User: The target is a cytochrome b5 heme-binding domain-containing protein from Trypanosomatidae, and the binder is a nanobody.

Target sequence: MTTTFTAEQLAHFVGHDGSPIYISVKGNVYDCTTGSNFYGQDGPYKCFAGKEVSRGLAKMILTGEEDNSGWDNLSEQHMSTLNGWVEKFNSKYPVVGTFQPDPEFKSRGEKFDP

Starting nanobody: QVQLVESGGGLVQAGDSLTLSCAASGRTSSIAAMGWFRQHPGKEREFVASIEFEFDMTYYADSVKGRFTISRDDVKNMVYLQMNSLKPEDTAVYYCAAATGFGFYYRPEEFDYWGQGTQVTVSS

Predicted complex (target, then binder):
């Protein structure tokens, strides 16, 4: 049985009041609660908590501008970077579900540079 | 705010070893990575080594790979640079740096805090 998360549902899992920290990378939703030193409220990567961050990780962007947006148009270099991040997340954090994109997910991503 | 203090620099002979230390204080929970850069006289600061704290990923400039090792002690908030087989070309001011954001931890612009520098001089 695979649990799915929309962007709105995922946004609740940011580590407030004992809630877990979830992050979606390449559509896999990881439980990153053990990484709260990084993704929690005081952590250097708090901006990734509760979001689909494939584009941000691929392009090394912290602004959130490209979060929750499709990654199909990423350049070969940025896709390679993203796949490297997937390997790192797989090595450290359990997968708890999959991200369910909204209808504009792909078109929103296609508006950004590869 | 993060403060960084380097120690361990000095004058050594070619072939010797030296360990640099960097102590971090202040808001150390915000640190994502720490690293070492060096500046030769009249040159721009160049990357030496760094360590990313979430996955313990280490990075080295080609010129030091195999001779220098970066490590950390998260209990003491310390980062170390073990420098082996030192050469006169390694003579420089070495700076500790800390990054508080996501980025490429071999680029100086990714580092928000810098130490005062410690001189390493390697005589032939």

What is the site like?

Advisor: It is a patch of helices and loops, rich in aromatics such as Phe38, Tyr45 and Trp85, with some lysines. All three nanobody CDR loops reach it. Numbering runs sequentially along each chain, without an antibody scheme. Structures here are predicted, and binding verdicts come from scoring their interfaces, not from measurement.

User: Each step alters the incumbent, the best nanobody so far. What about valine in place of Gly101 and threonine in place of Phe102?

Advisor: The pair is far inferior by the score. In CDR3, Gly101 only grazes the target, but Phe102 nestles among its Tyr45, Phe48, Leu57, Met60, Leu62 and Trp85. The variant has no reliable pose. Small, polar threonine probably suits that greasy pocket poorly, though valine may contribute.

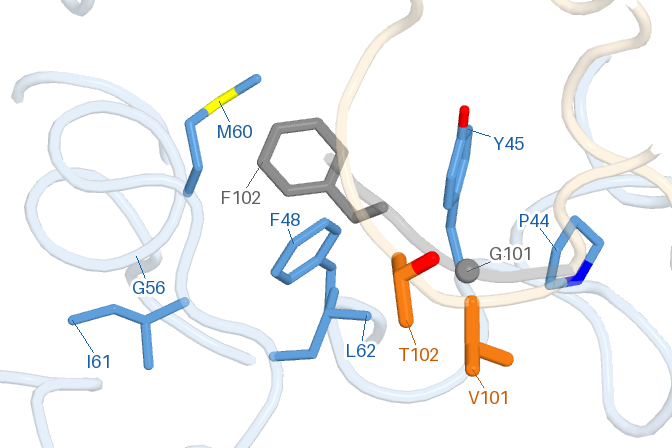
Thr102 and Val101 are laid onto the earlier pose near target Tyr45, Phe48 and Leu62, with old side chains gray, new ones orange and target residues blue. These views use one predicted model apiece and draw its polar contacts as dashes; some don't hold up in repeat predictions, and the text doesn't count them.

User: And alanine in place of Glu54, with valine in place of Thr100?

Advisor: Expect a weaker binder. Glu54, in CDR2, hydrogen-bonds to the target's Tyr39 and Tyr93. Alanine loses both bonds, keeping the backbone bond to target Lys92. CDR3 position 100 just brushes target Pro44 either way.

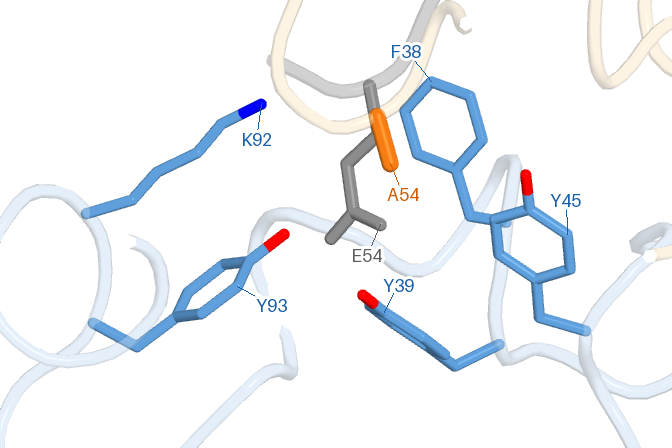
Alanine replaces Glu54 near target Tyr39, Lys92 and Tyr93.

User: What does alanine in place of Glu54 do alone?

Advisor: It too is inferior by the score, so this swap suffices for a loss. Alanine still rests against the target's Phe38 and Tyr45, but a methyl group cannot accept hydrogen bonds from tyrosine hydroxyls, which likely explains the cost.

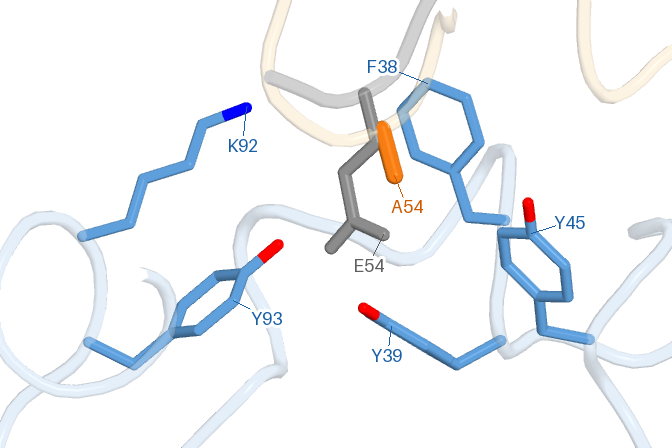
The lone swap to Ala54 is shown with target Phe38, Tyr39 and Tyr93.

User: Suppose that alanine comes with lysine in place of Gly101.

Advisor: The prediction is again a weaker binder. The same two bonds vanish, and Lys101 only skims target Leu62. The nanobody's Glu52 gains a hydrogen bond to target Tyr45, as it also does alongside Ala54 and Val100, without making up the deficit.

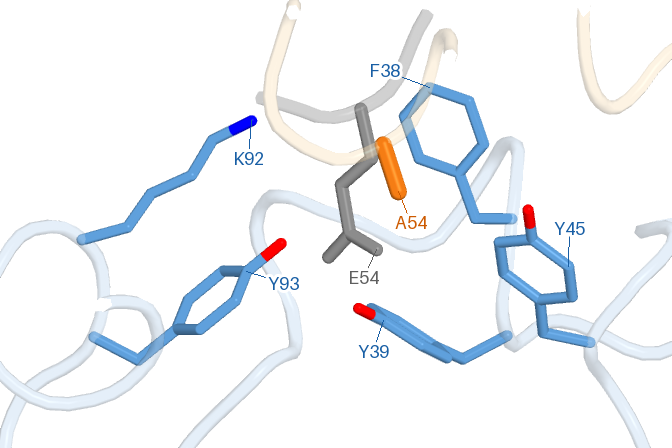
Alanine takes position 54 beside target Tyr39, Tyr45 and Tyr93.

User: How about valine in place of Glu54 and phenylalanine in place of Thr100?

Advisor: By the score, this is much inferior. No dependable pose emerges. Valine lacks the carboxylate that engages the tyrosines, and phenylalanine adds bulk at a marginal contact; their effects cannot be separated.

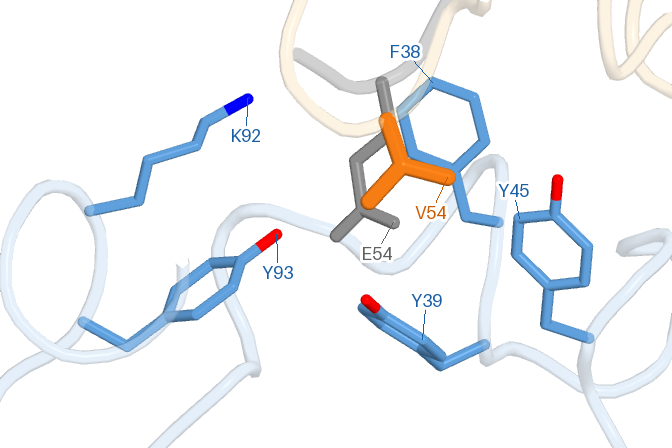
Valine replaces Glu54 near target Phe38, Tyr39 and Tyr93.

User: What happens with arginine in place of Phe104?

Advisor: This is expected to be a stronger binder, and it becomes the incumbent. Both side chains lie against target Met60 from CDR3, so the contacts leave the gain unexplained. Arginine's long stem may preserve the packing while its charged tip suits water better. In this design, Glu54 also forms a salt bridge with target Lys92.

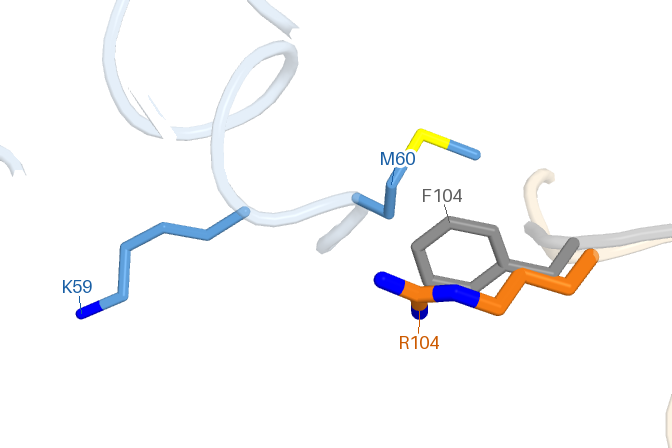
Arginine replaces Phe104 beside target Lys59 and Met60.

User: With Arg104 kept, what about aspartate in place of Ser30 and leucine in place of Glu54?

Advisor: A far weaker binder is predicted. Ser30, in CDR1, hardly meets target Pro44, whereas Glu54 supplies hydrogen bonds and a salt bridge that leucine cannot. That makes leucine the likelier cause, although the pose is too uncertain to inspect.

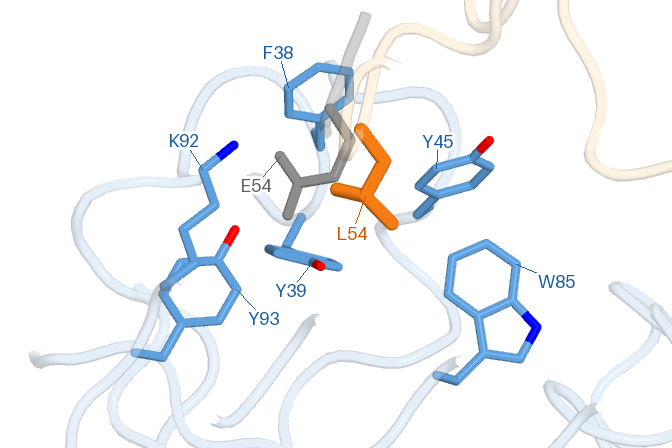
Leucine replaces Glu54 near target Tyr39, Lys92 and Tyr93.

User: And alanine in place of Glu54 on this incumbent?

Advisor: Here it is greatly inferior by the score. The tyrosine bonds and the Lys92 salt bridge all go, while Phe102 picks up target Ile61. The drop may be steeper than before because this glutamate has more to lose.

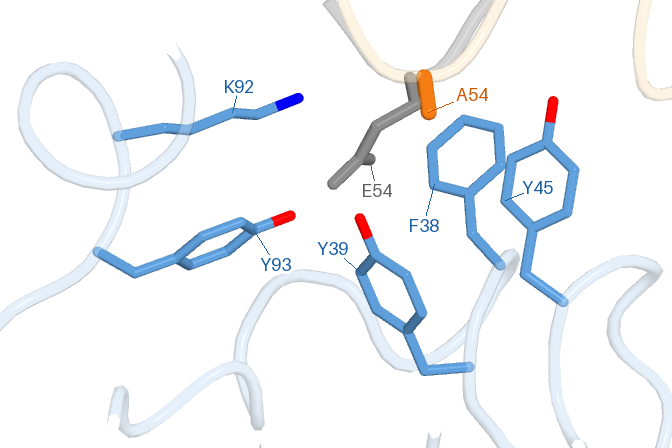
Ala54, on the Arg104 background, appears with target Tyr39, Lys92 and Tyr93.

User: What of glutamate in place of Phe55 with arginine in place of Gly101?

Advisor: The expectation is a much weaker binder. Phe55, in CDR2, sits against the target's Trp85, Lys88, Phe89, Lys92 and Tyr93, and the variant finds no convincing pose. Despite the lysines, aromatic rings and lysine stems probably favor a ring over an acid, though Arg101 could also interfere.

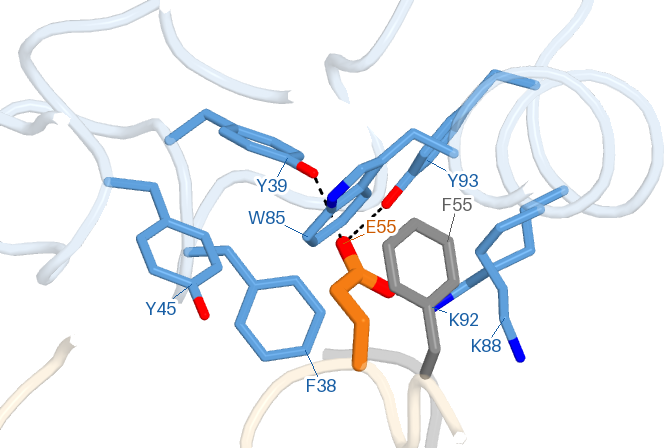
Glutamate replaces Phe55 near target Trp85, Lys88 and Lys92.

User: Take glycine in place of Glu54 and methionine in place of Tyr105.

Advisor: That combination is far inferior by the score. Glycine removes the carboxylate, and methionine lacks the hydroxyl with which CDR3's Tyr105 can bond to target Tyr45. With no trustworthy pose, either loss could matter.

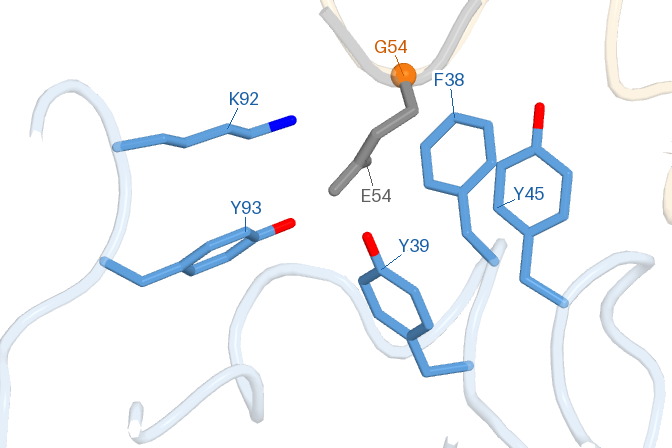
Gly54 is laid onto the earlier pose near target Tyr39, Lys92 and Tyr93.

User: What about glycine in place of Ser30 and glutamine in place of Ala99?

Advisor: A much stronger binder is expected, making this the new incumbent. Gly30 grazes target Pro44 just as serine does, and CDR3 position 99 has no consistent target contact before or after. Elsewhere, Glu52 now packs against target Tyr45, while Phe102 and Arg104 reach target Ile61. The loops may settle differently, but neither swap can be credited alone.

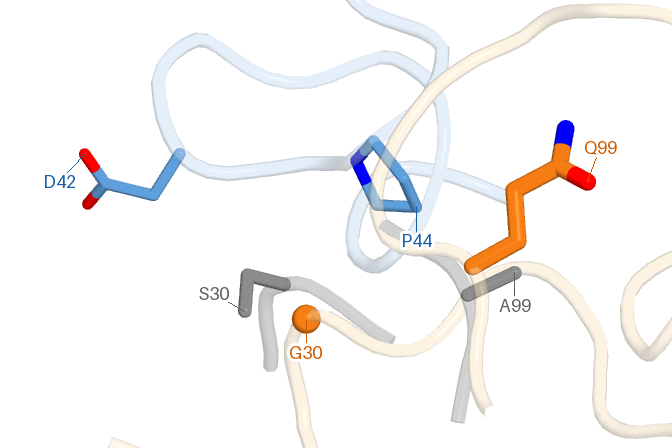
The swaps to Gly30 and Gln99 are shown with target Asp42 and Pro44.

User: Carrying those forward, how do serine in place of Phe55 and glycine in place of Phe102 fare?

Advisor: They are inferior by the score. Ser55 retains only the target's Trp85 and Lys88, and Gly102 merely skirts the pocket that the ring fills. Glu52 and Glu54 gain contact with Trp85, suggesting a shift that partly cushions the loss of both rings.

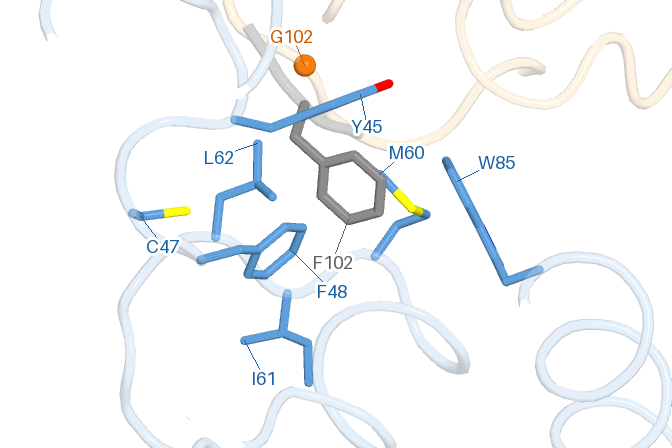
Glycine replaces Phe102 near target Tyr45, Phe48, Met60 and Trp85.

User: And tyrosine in place of Phe102, with asparagine in place of Tyr105?

Advisor: This is predicted to be a far weaker binder. Of the pocket residues, Tyr102 keeps only Phe48. Asn105 loses the bond to target Tyr45 and scarcely reaches Met60, while Glu54 loses its backbone bond to Lys92. The added hydroxyl may fit the hydrophobic pocket badly, but shortening residue 105 could matter too.

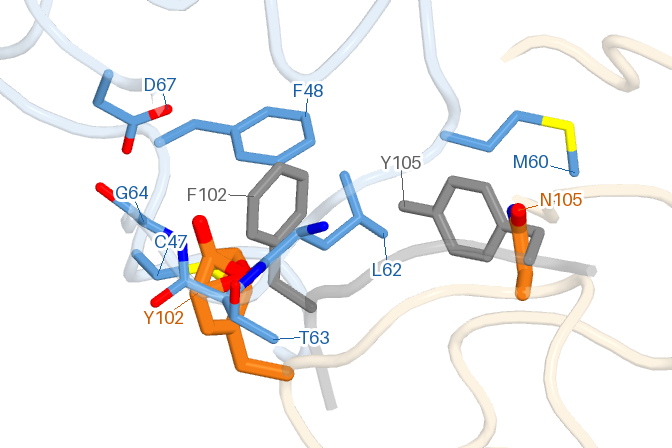
Tyr102 and Asn105 appear near target Phe48, Met60 and Leu62, with the old binder laid onto the new pose.

User: What does valine in place of Ile31 do?

Advisor: The score is essentially level, so the incumbent stays. Both CDR1 side chains only brush the target's Phe38 and Pro44, so one carbon fewer seems to matter little.

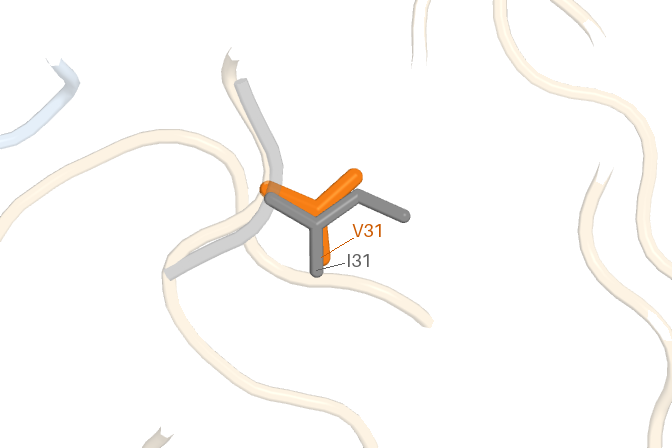
Valine replaces Ile31, with no target residue close enough to be drawn.

User: And valine in place of Ala32?

Advisor: It is markedly inferior by the score. This CDR1 position still packs against the target's Pro44 and Tyr45, but Glu52 loses its hydrogen bond and packing with Tyr45, and Glu54 loses that ring too. The branched side chain probably crowds a tight spot.

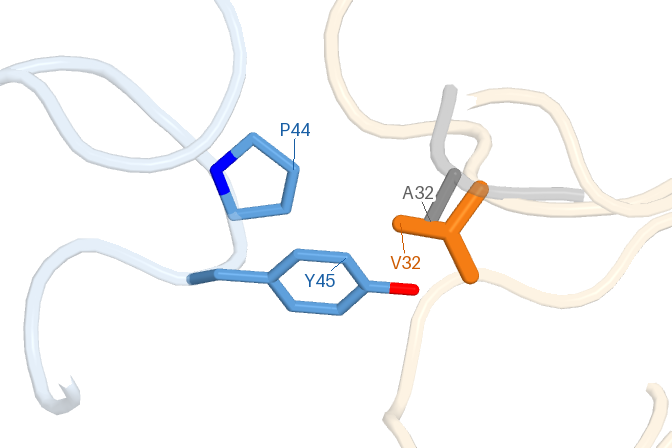
Valine replaces Ala32 beside target Pro44 and Tyr45.

User: What about lysine in place of Glu54 and aspartate in place of Phe55?

Advisor: Expect a far weaker binder, without a credible pose. Lysine would put positive charge beside target Lys92, where glutamate forms a salt bridge, and aspartate would replace a well-packed ring with a charge. Either could be responsible.

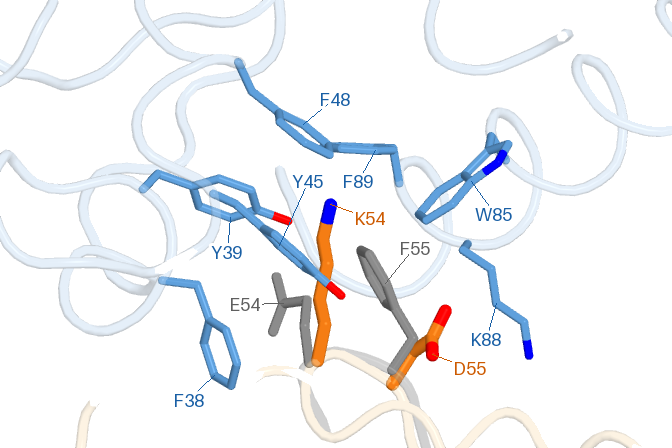
Lys54 and Asp55 are laid onto the earlier pose near target Tyr39, Trp85 and Phe89.

User: Which design is best overall?

Advisor: The one with Gly30, Gln99 and Arg104, which is far superior to the start by the score. In its confidently predicted interface, Arg104 also hydrogen-bonds to the backbone of target Lys59.

Final nanobody: QVQLVESGGGLVQAGDSLTLSCAASGRTSGIAAMGWFRQHPGKEREFVASIEFEFDMTYYADSVKGRFTISRDDVKNMVYLQMNSLKPEDTAVYYCAAQTGFGRYYRPEEFDYWGQGTQVTVSS

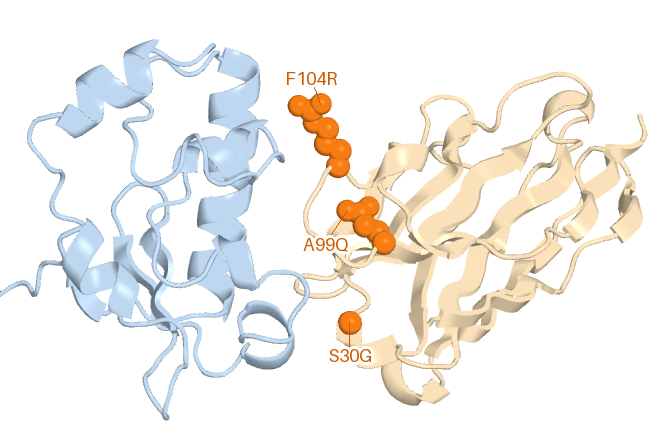
The final complex shows the target in pale blue and the binder in pale orange, with side chains that differ from the start as orange spheres.

User: So what does this target want from a binder?

Advisor: The predictions favor glutamate at nanobody position 54, engaging the target's Tyr39, Tyr93 and Lys92. They also favor phenylalanine at 55, against the helix bearing Trp85 and Phe89, and at 102, in the hydrophobic pocket around Phe48, although those rings change only in paired swaps.

Around target Tyr45, they favor a small alanine at 32, with Glu52 and Tyr105 providing hydrogen bonds. Arginine is preferred to phenylalanine at 104, Gly30 and Gln99 help as a pair, and 31 accepts isoleucine or valine.

They argue against removing the acid at 54, enlarging Ala32, and trading either phenylalanine for something small or polar.